User: What surface does this minibinder cover? The target is an Acinetobacter auto-transporter adhesin head GIN domain-containing protein.

Target: MKFYILFGALLFSNYSFSGIYLQNYEAPRTIKYGVNTIVFMEPKKDACSQKMCVVVTPKWNSVEPKKLQLRNHVAQIHVNISSASILIDGQEIILNTENDTILSENLDGTNKLSMQNHYANFDIIERIMNAQDAILKIRTANGETESRIKSKGSLSIQGEVFEAFKSSVKAEKQKLGIE

Starting binder: SPPPTPAERRRNRAEARAALDKLLAEIDERMKKARDELPTSSDAEKIAIMIHLSILGDIAKDIQKVVDQ

Backbone model:
């Protein structure tokens, strides 16, 4: 009995990569300062490794409770992002753009990232969760790229991020007494 | 209940500022650790690290705006 408990605990040990904890799944994170409560998601490690692949990361702030912020990342290329939309069961919802495209690279320039903040009404997440298909589409100067959120009623890895994020925001709204 | 005195307001502002500075320092430390891991990471891990830095940088900018008030 004692031996099995110890062995089971070892089997469920989390592994951390030095300085980054992106293994297996992303737990929603919360930062609080003043009247602000921010909920955000970190990307899963294997979400994006190819040129022009997309990772979207959701963020919510309690001072704008009906606003969903989406930071869109286009990997391994410096490119202007002109627009973003979500296609939900064939209906296109164009996202609002918050800023100009930001370009970044590591010290030796071998890894590049292009990113832009967009936003929509927070209720878009519920529409996604109730849909059969949901696709994030990003238009760039180098063509269109996409990230599938949901396919045939099944969540992708990116879709699982949205689901966990939604649950965490709901919990924070309850703690704060807001809808 | 009575409103805070001028001395209490000054103390509350100082405590709020110190909390914000501490939070910014914690974010900066995470960002430094993430940058230090980039050279030895796989290509997929490098992209995830850069996105992590992107998110933290965006949050730090929002916090810094409050500090600069």

Reply: It covers several strands and their adjoining loops, mainly with its second helix. Hydrophobic target residues such as Y33, F40 and L113 lie among charged ones such as E42, K59 and R71. All structures and binding effects here are predictions, and none of these binders has been made or tested.

User: The first candidate is I47V/I49K/I59L, or I47->V/I49->K/I59->L. Binder I47 rests on target A75 and Q76, I49 grazes L22, and I59 meets I31, I38, F40 and K59. What happens?

Reply: The combination is predicted to be tolerated, leaving the start as the running best. Valine keeps target A75, leucine keeps I31 and F40, and lysine finds no steady partner. Retaining hydrophobic side chains at 47 and 59 may suffice.

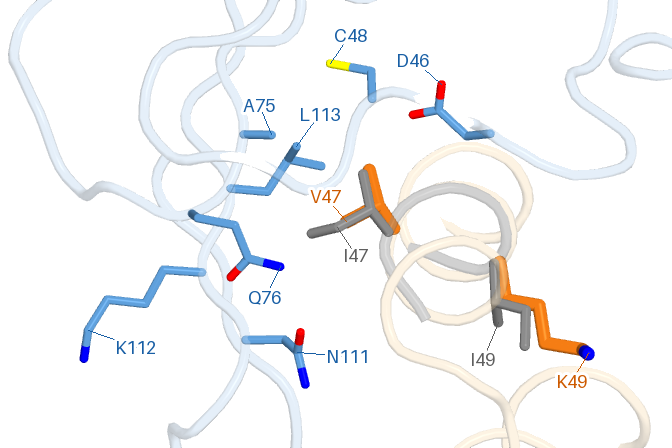
Binder I47->V/I49->K near target A75 and Q76, with old side chains gray, new ones orange and target residues blue. Dashes in these pictures mark polar contacts in a single prediction; the text counts only contacts that most of the models share.

User: And L23->Q/A44->V/E45->K? Binder L23 lies against target I31 and Y33, A44 brushes K45, C48 and S49, and E45 forms a salt bridge with K45.

Reply: This is predicted to be damaging. Valine reaches target S49, but glutamine only skims I31 and K32, and the new lysine has no lasting contact. Lost hydrophobic packing and a positive charge near target K45 could both contribute.

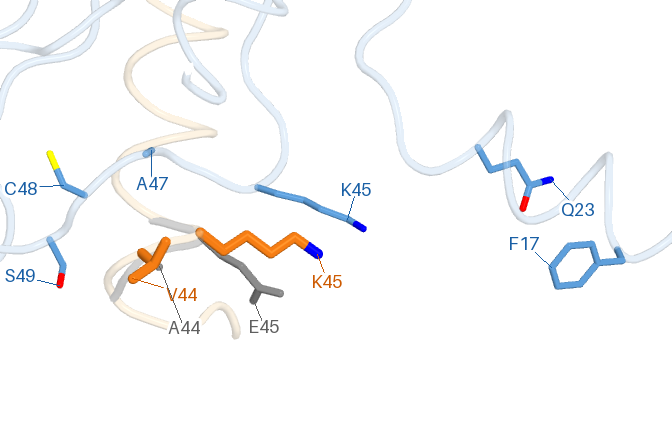
Binder A44->V/E45->K near target K45, C48 and S49.

User: What about I51->S/D58->Q/I63->V? Binder I51 nestles among target P43, V55, H73 and L113; D58 pairs with K59 and R71 and hydrogen-bonds to N117; I63 touches Y33.

Reply: The set is predicted to be severely damaging, and the binder shifts. Serine hydrogen-bonds to target H73 but leaves V55 and L113, glutamine loses both salt bridges, and valine retains Y33. The lost packing and charge pairing are plausible causes, though neither is isolated.

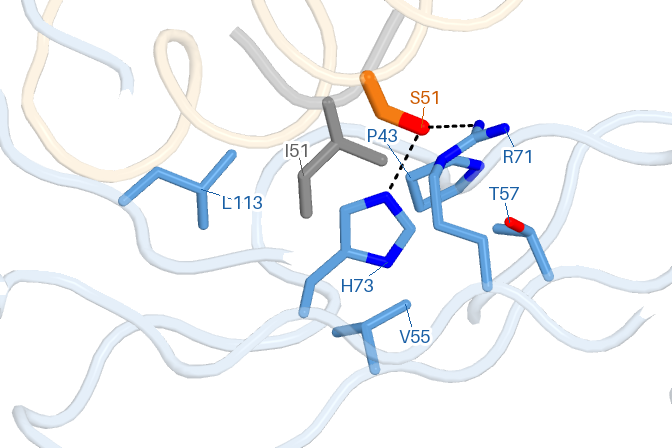
Binder I51->S near target P43, V55, H73 and L113.

User: Binder I55 sits on target F40 and T57. How does I55->E fare?

Reply: It is predicted to be tolerated. Glutamate keeps both contacts, hydrogen-bonds to target T57 and reaches R71. That polar setting may offset contacts lost elsewhere.

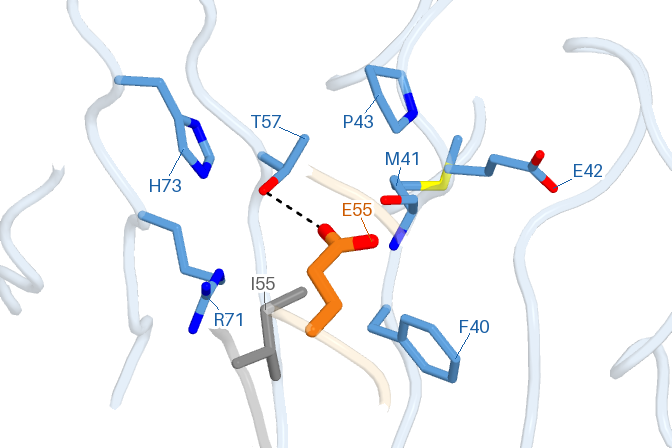
Binder I55->E near target F40, T57 and R71.

User: And A44->S, where the binder's alanine just grazes target K45, C48 and S49?

Reply: Little change is predicted, so it counts as tolerated. Serine is similarly small and stays at the fringe of target K45 and S49.

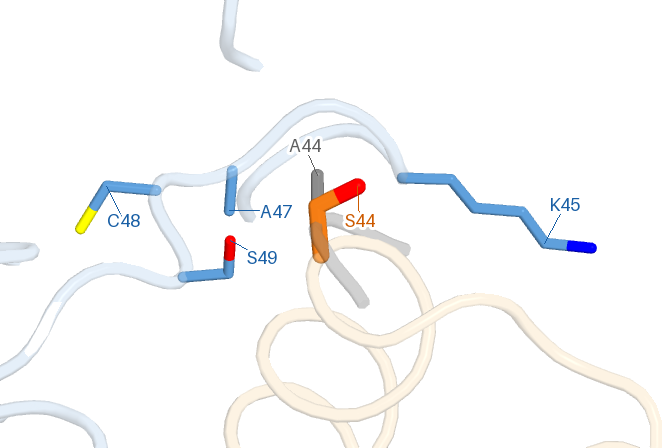
Binder A44->S near target K45 and S49.

User: Consider E37->D/E45->D/A48->N. Binder E37 skims target S18 and G19, E45 pairs with K45, and A48 brushes L22, P43 and K45.

Reply: These are predicted to be tolerated, although the binder moves. D37 has no steady partner, D45 loses the salt bridge, and N48 lightly touches target P43, K44 and K45. That bridge seems dispensable here.

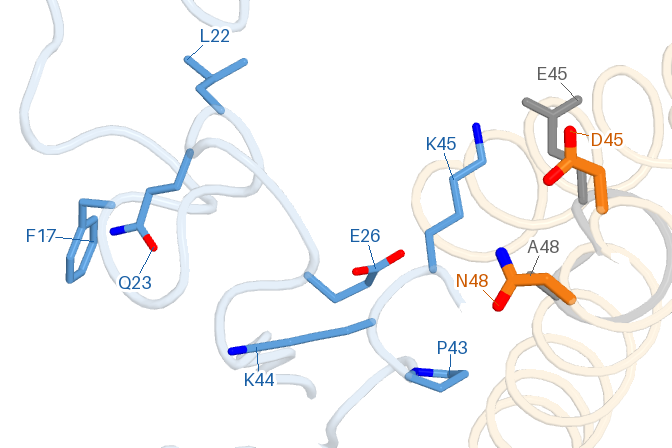
Binder E45->D/A48->N near target P43, K44 and K45.

User: What does H52->S do? The binder's histidine lies against target I20 and E42, hydrogen-bonding to the latter.

Reply: It is predicted to be advantageous and becomes the running best. Serine keeps the hydrogen bond while the binder resettles. Binder R30 gains a salt bridge to target E42 and binder D43 a hydrogen bond to N111, though binder S54 and D58 lose some polar contacts. The smaller side chain may permit a better overall fit.

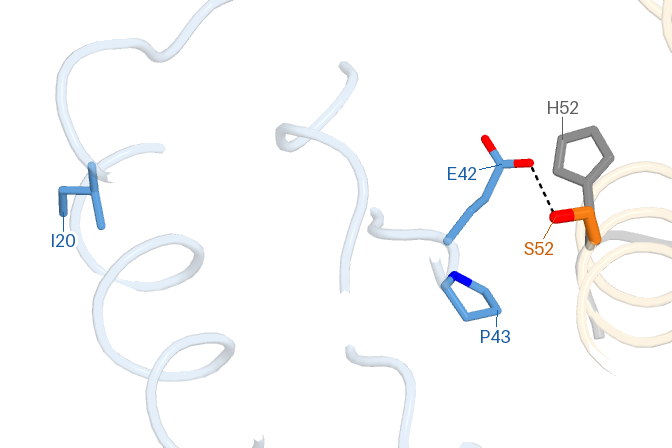
Binder H52->S near target I20 and E42.

User: With that carried forward, what about I51->Q? The isoleucine still contacts target P43, V55, H73 and L113.

Reply: The predictions show it as tolerated. Glutamine loses target V55 but keeps the other three, perhaps because its methylene groups can pack much as a hydrophobic side chain does.

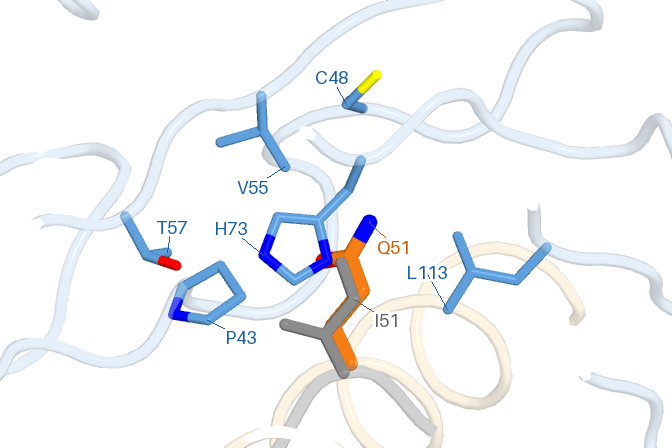
Binder I51->Q near target P43, V55, H73 and L113.

User: Next is R17->Q/E29->R/A48->T. Binder R17 and E29 have no steady target partners, while A48 now rests on target K45.

Reply: Together they are predicted to be damaging. Positions 17 and 29 still make no lasting contact, while threonine adds target P43, and binder E45 loses its packing against target K45. The branched threonine may crowd this loop, but the blame cannot be assigned.

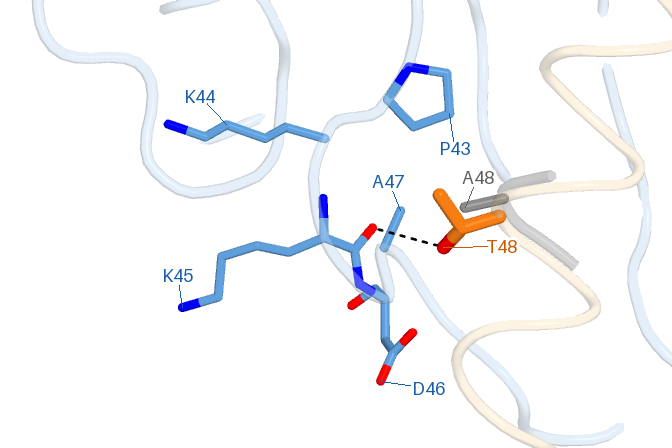
Binder A48->T near target P43 and K45.

User: And I51->L, in that same site among target P43, V55, H73 and L113?

Reply: Leucine is predicted to be damaging. It keeps all four partners, but the binder shifts, and its S54 loses target M115 and its D43 loses the bond to N111. Since flexible glutamine is accepted, shape probably matters more than hydrophobicity alone.

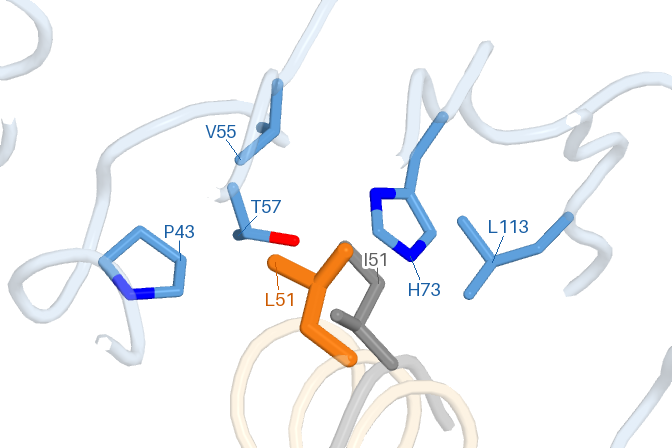
Binder I51->L near target P43, V55, H73 and L113.

User: How about A44->G/A48->V/V66->A? Binder A44 now touches target D46, A48 touches K45, and V66 touches Y33.

Reply: The predicted effect is damaging. Glycine only grazes target S49, valine spreads onto P43, K44 and K45, and alanine keeps Y33. Glycine may loosen the helix, or valine may crowd the loop.

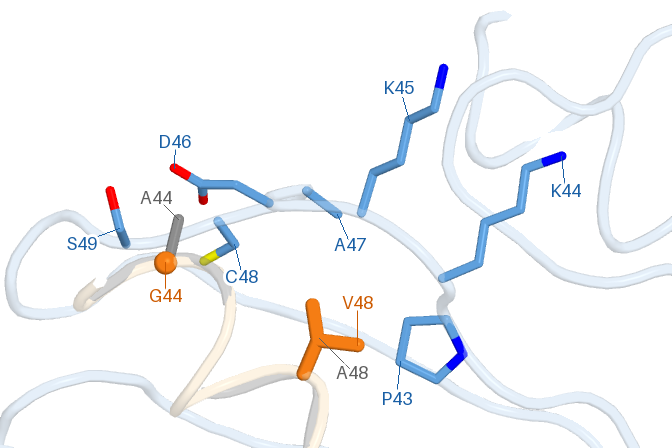
Binder A44->G/A48->V near target P43, K44, K45 and D46.

User: What of R17->Q/E29->R/V66->A? Of those binder residues, only V66 has a steady partner, target Y33.

Reply: This candidate is predicted to be advantageous, and all three substitutions join the running best. Alanine retains target Y33, while binder Q17 and R29 have no steady partners. On the first helix, N12 and E15 gain contacts around target Y33 and G34, including a hydrogen bond from E15 to the G34 backbone, as L20 and L23 lose packing. The benefit may be indirect. Both earlier sets containing these substitutions also put a beta-branched residue at 48, which casts suspicion there.

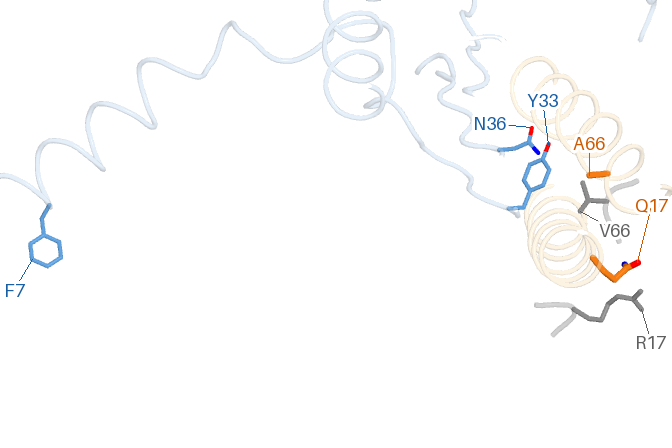
Binder R17->Q/V66->A near target Y33 and N36.

User: Binder S54 hydrogen-bonds to target R71 and touches M115. What follows from S54->D?

Reply: Aspartate is predicted to be tolerated. It keeps target M115, forms a salt bridge with R71 and hydrogen-bonds to H73. The cost of stripping water from a charge may cancel those gains.

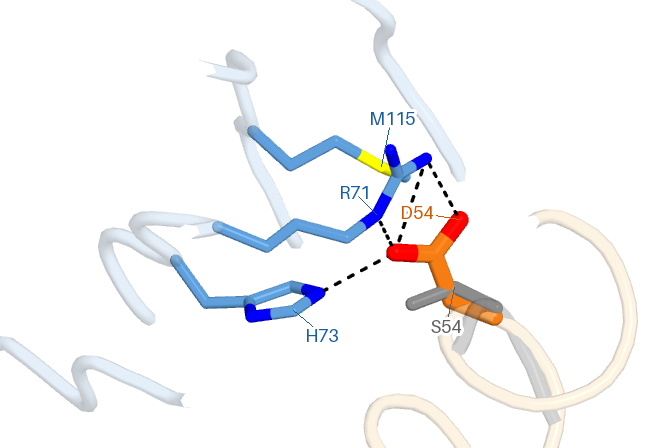
Binder S54->D near target R71, H73 and M115.

User: And I47->Q, where the isoleucine rests on target A75 and Q76?

Reply: It is tolerated in the predictions, with no clear gain. Glutamine keeps both partners, adds target S49, and hydrogen-bonds to N111 and the K112 backbone. This site apparently accommodates either chemistry.

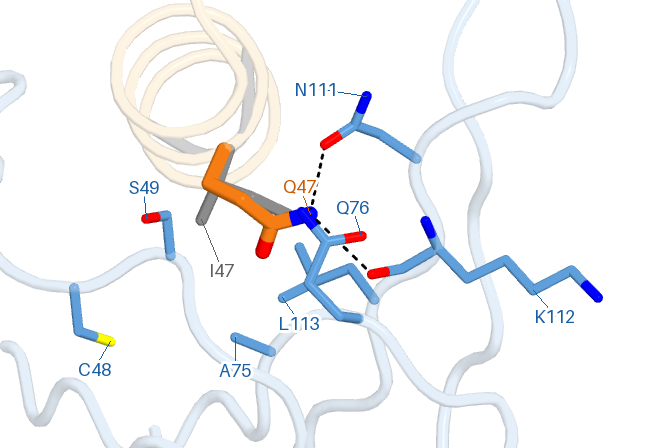
Binder I47->Q near target A75, Q76, N111 and K112.

User: Take N12->Y/L23->M/K46->S. Binder N12 meets target G34, L23 now only brushes I31, and K46 lies against N111.

Reply: The trio is predicted to be tolerated. Each keeps its partner and tyrosine adds target V35, perhaps balancing the packing that binder E15 loses on Y33 and G34.

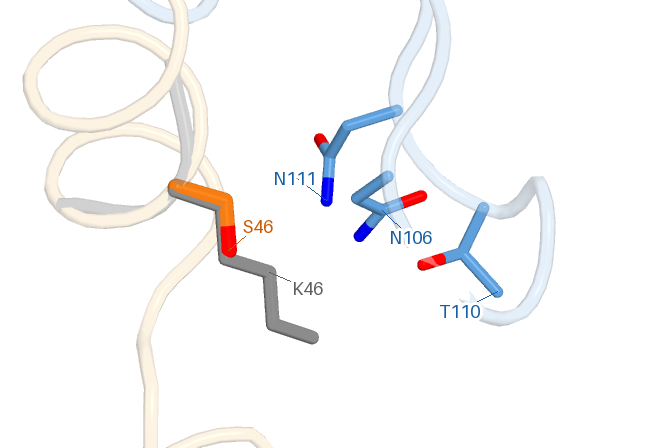
Binder K46->S near target N106, T110 and N111.

User: What about E15->Q/E26->A/I59->V? Binder E15 contacts target Y33 and G34, E26 pairs with target R29, and I59 meets I38, F40 and K59.

Reply: That is predicted to be damaging. Glutamine and alanine make no steady contacts, and valine keeps only target I38 and F40. Losing the first helix's backbone hydrogen bond and salt bridge may matter, as may the shorter side chain at 59.

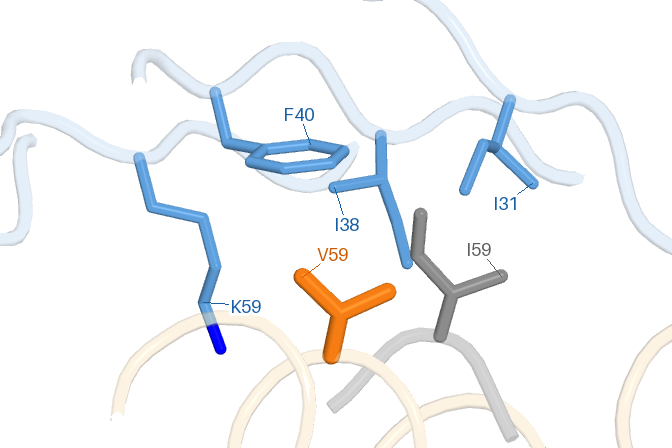
Binder I59->V near target I38, F40 and K59, with the old binder overlaid on the new pose.

User: And E45->Q? The binder's glutamate meets target K45 through packing, a salt bridge and a backbone hydrogen bond.

Reply: A neutral residue is predicted to be tolerated here. Only the packing remains, again suggesting that this salt bridge contributes little.

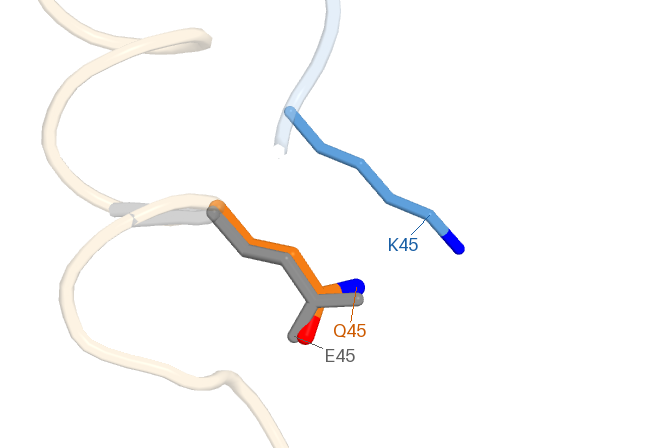
Binder E45->Q beside target K45.

User: How does D43->S/L56->Q/I63->V fare? Binder D43 now skims target S49, Q76 and N111, L56 rests on F40, and I63 on Y33.

Reply: It is predicted to be damaging. All three keep their partners, and glutamine adds hydrogen bonds to target R29 and E42. Poorer hydrophobic cover of F40 and Y33 may outweigh those bonds, but the contacts do not settle it.

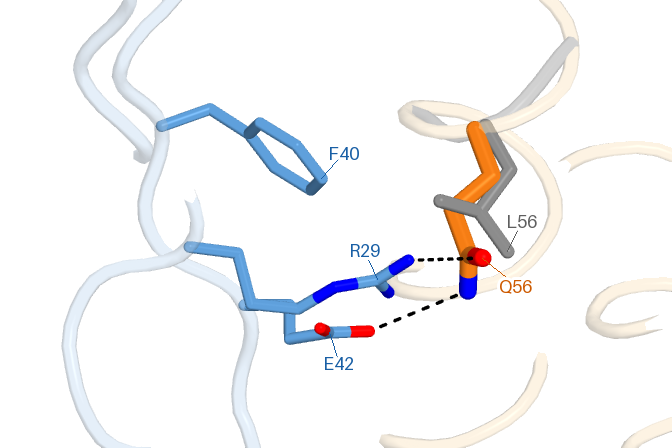
Binder L56->Q near target R29, F40 and E42.

User: Which design is best overall, and what does this target want?

Reply: The best carries R17->Q/E29->R/H52->S/V66->A. It is predicted to be strongly advantageous relative to the start, with a confidently modelled interface.

Final binder: SPPPTPAERRRNRAEAQAALDKLLAEIDRRMKKARDELPTSSDAEKIAIMISLSILGDIAKDIQKAVDQ

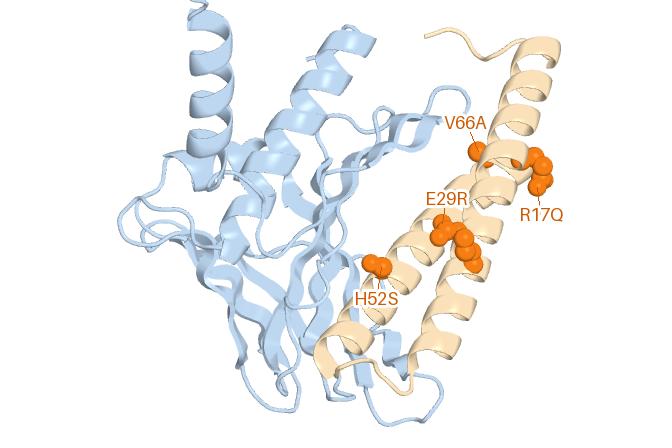
The final complex, with the target pale blue, the binder pale orange and side chains that differ from the start as orange spheres.

The predictions favor a largely hydrophobic second-helix face: binder M50 near target L113, I51 among P43, V55, H73 and L113, L56 and I59 on F40, and I63 and A66 on Y33. Small serine suits position 52, beside target E42. They also favor keeping the acidic side chains of binder D58 and D62 toward target K59, with D58 also reaching R71, and of E15 and E26 toward the G34 backbone and R29. Support for several of these comes only from contacts or grouped substitutions.

Binder positions 47, 54 and 55 accept polar alternatives, and 45 can be neutral. The predictions argue against leucine at 51 and, less certainly, serine at 51, lysine at 45, beta-branched residues at 48, and removing the charge at 58. Extra hydrogen bonds alone do not reliably improve predicted binding.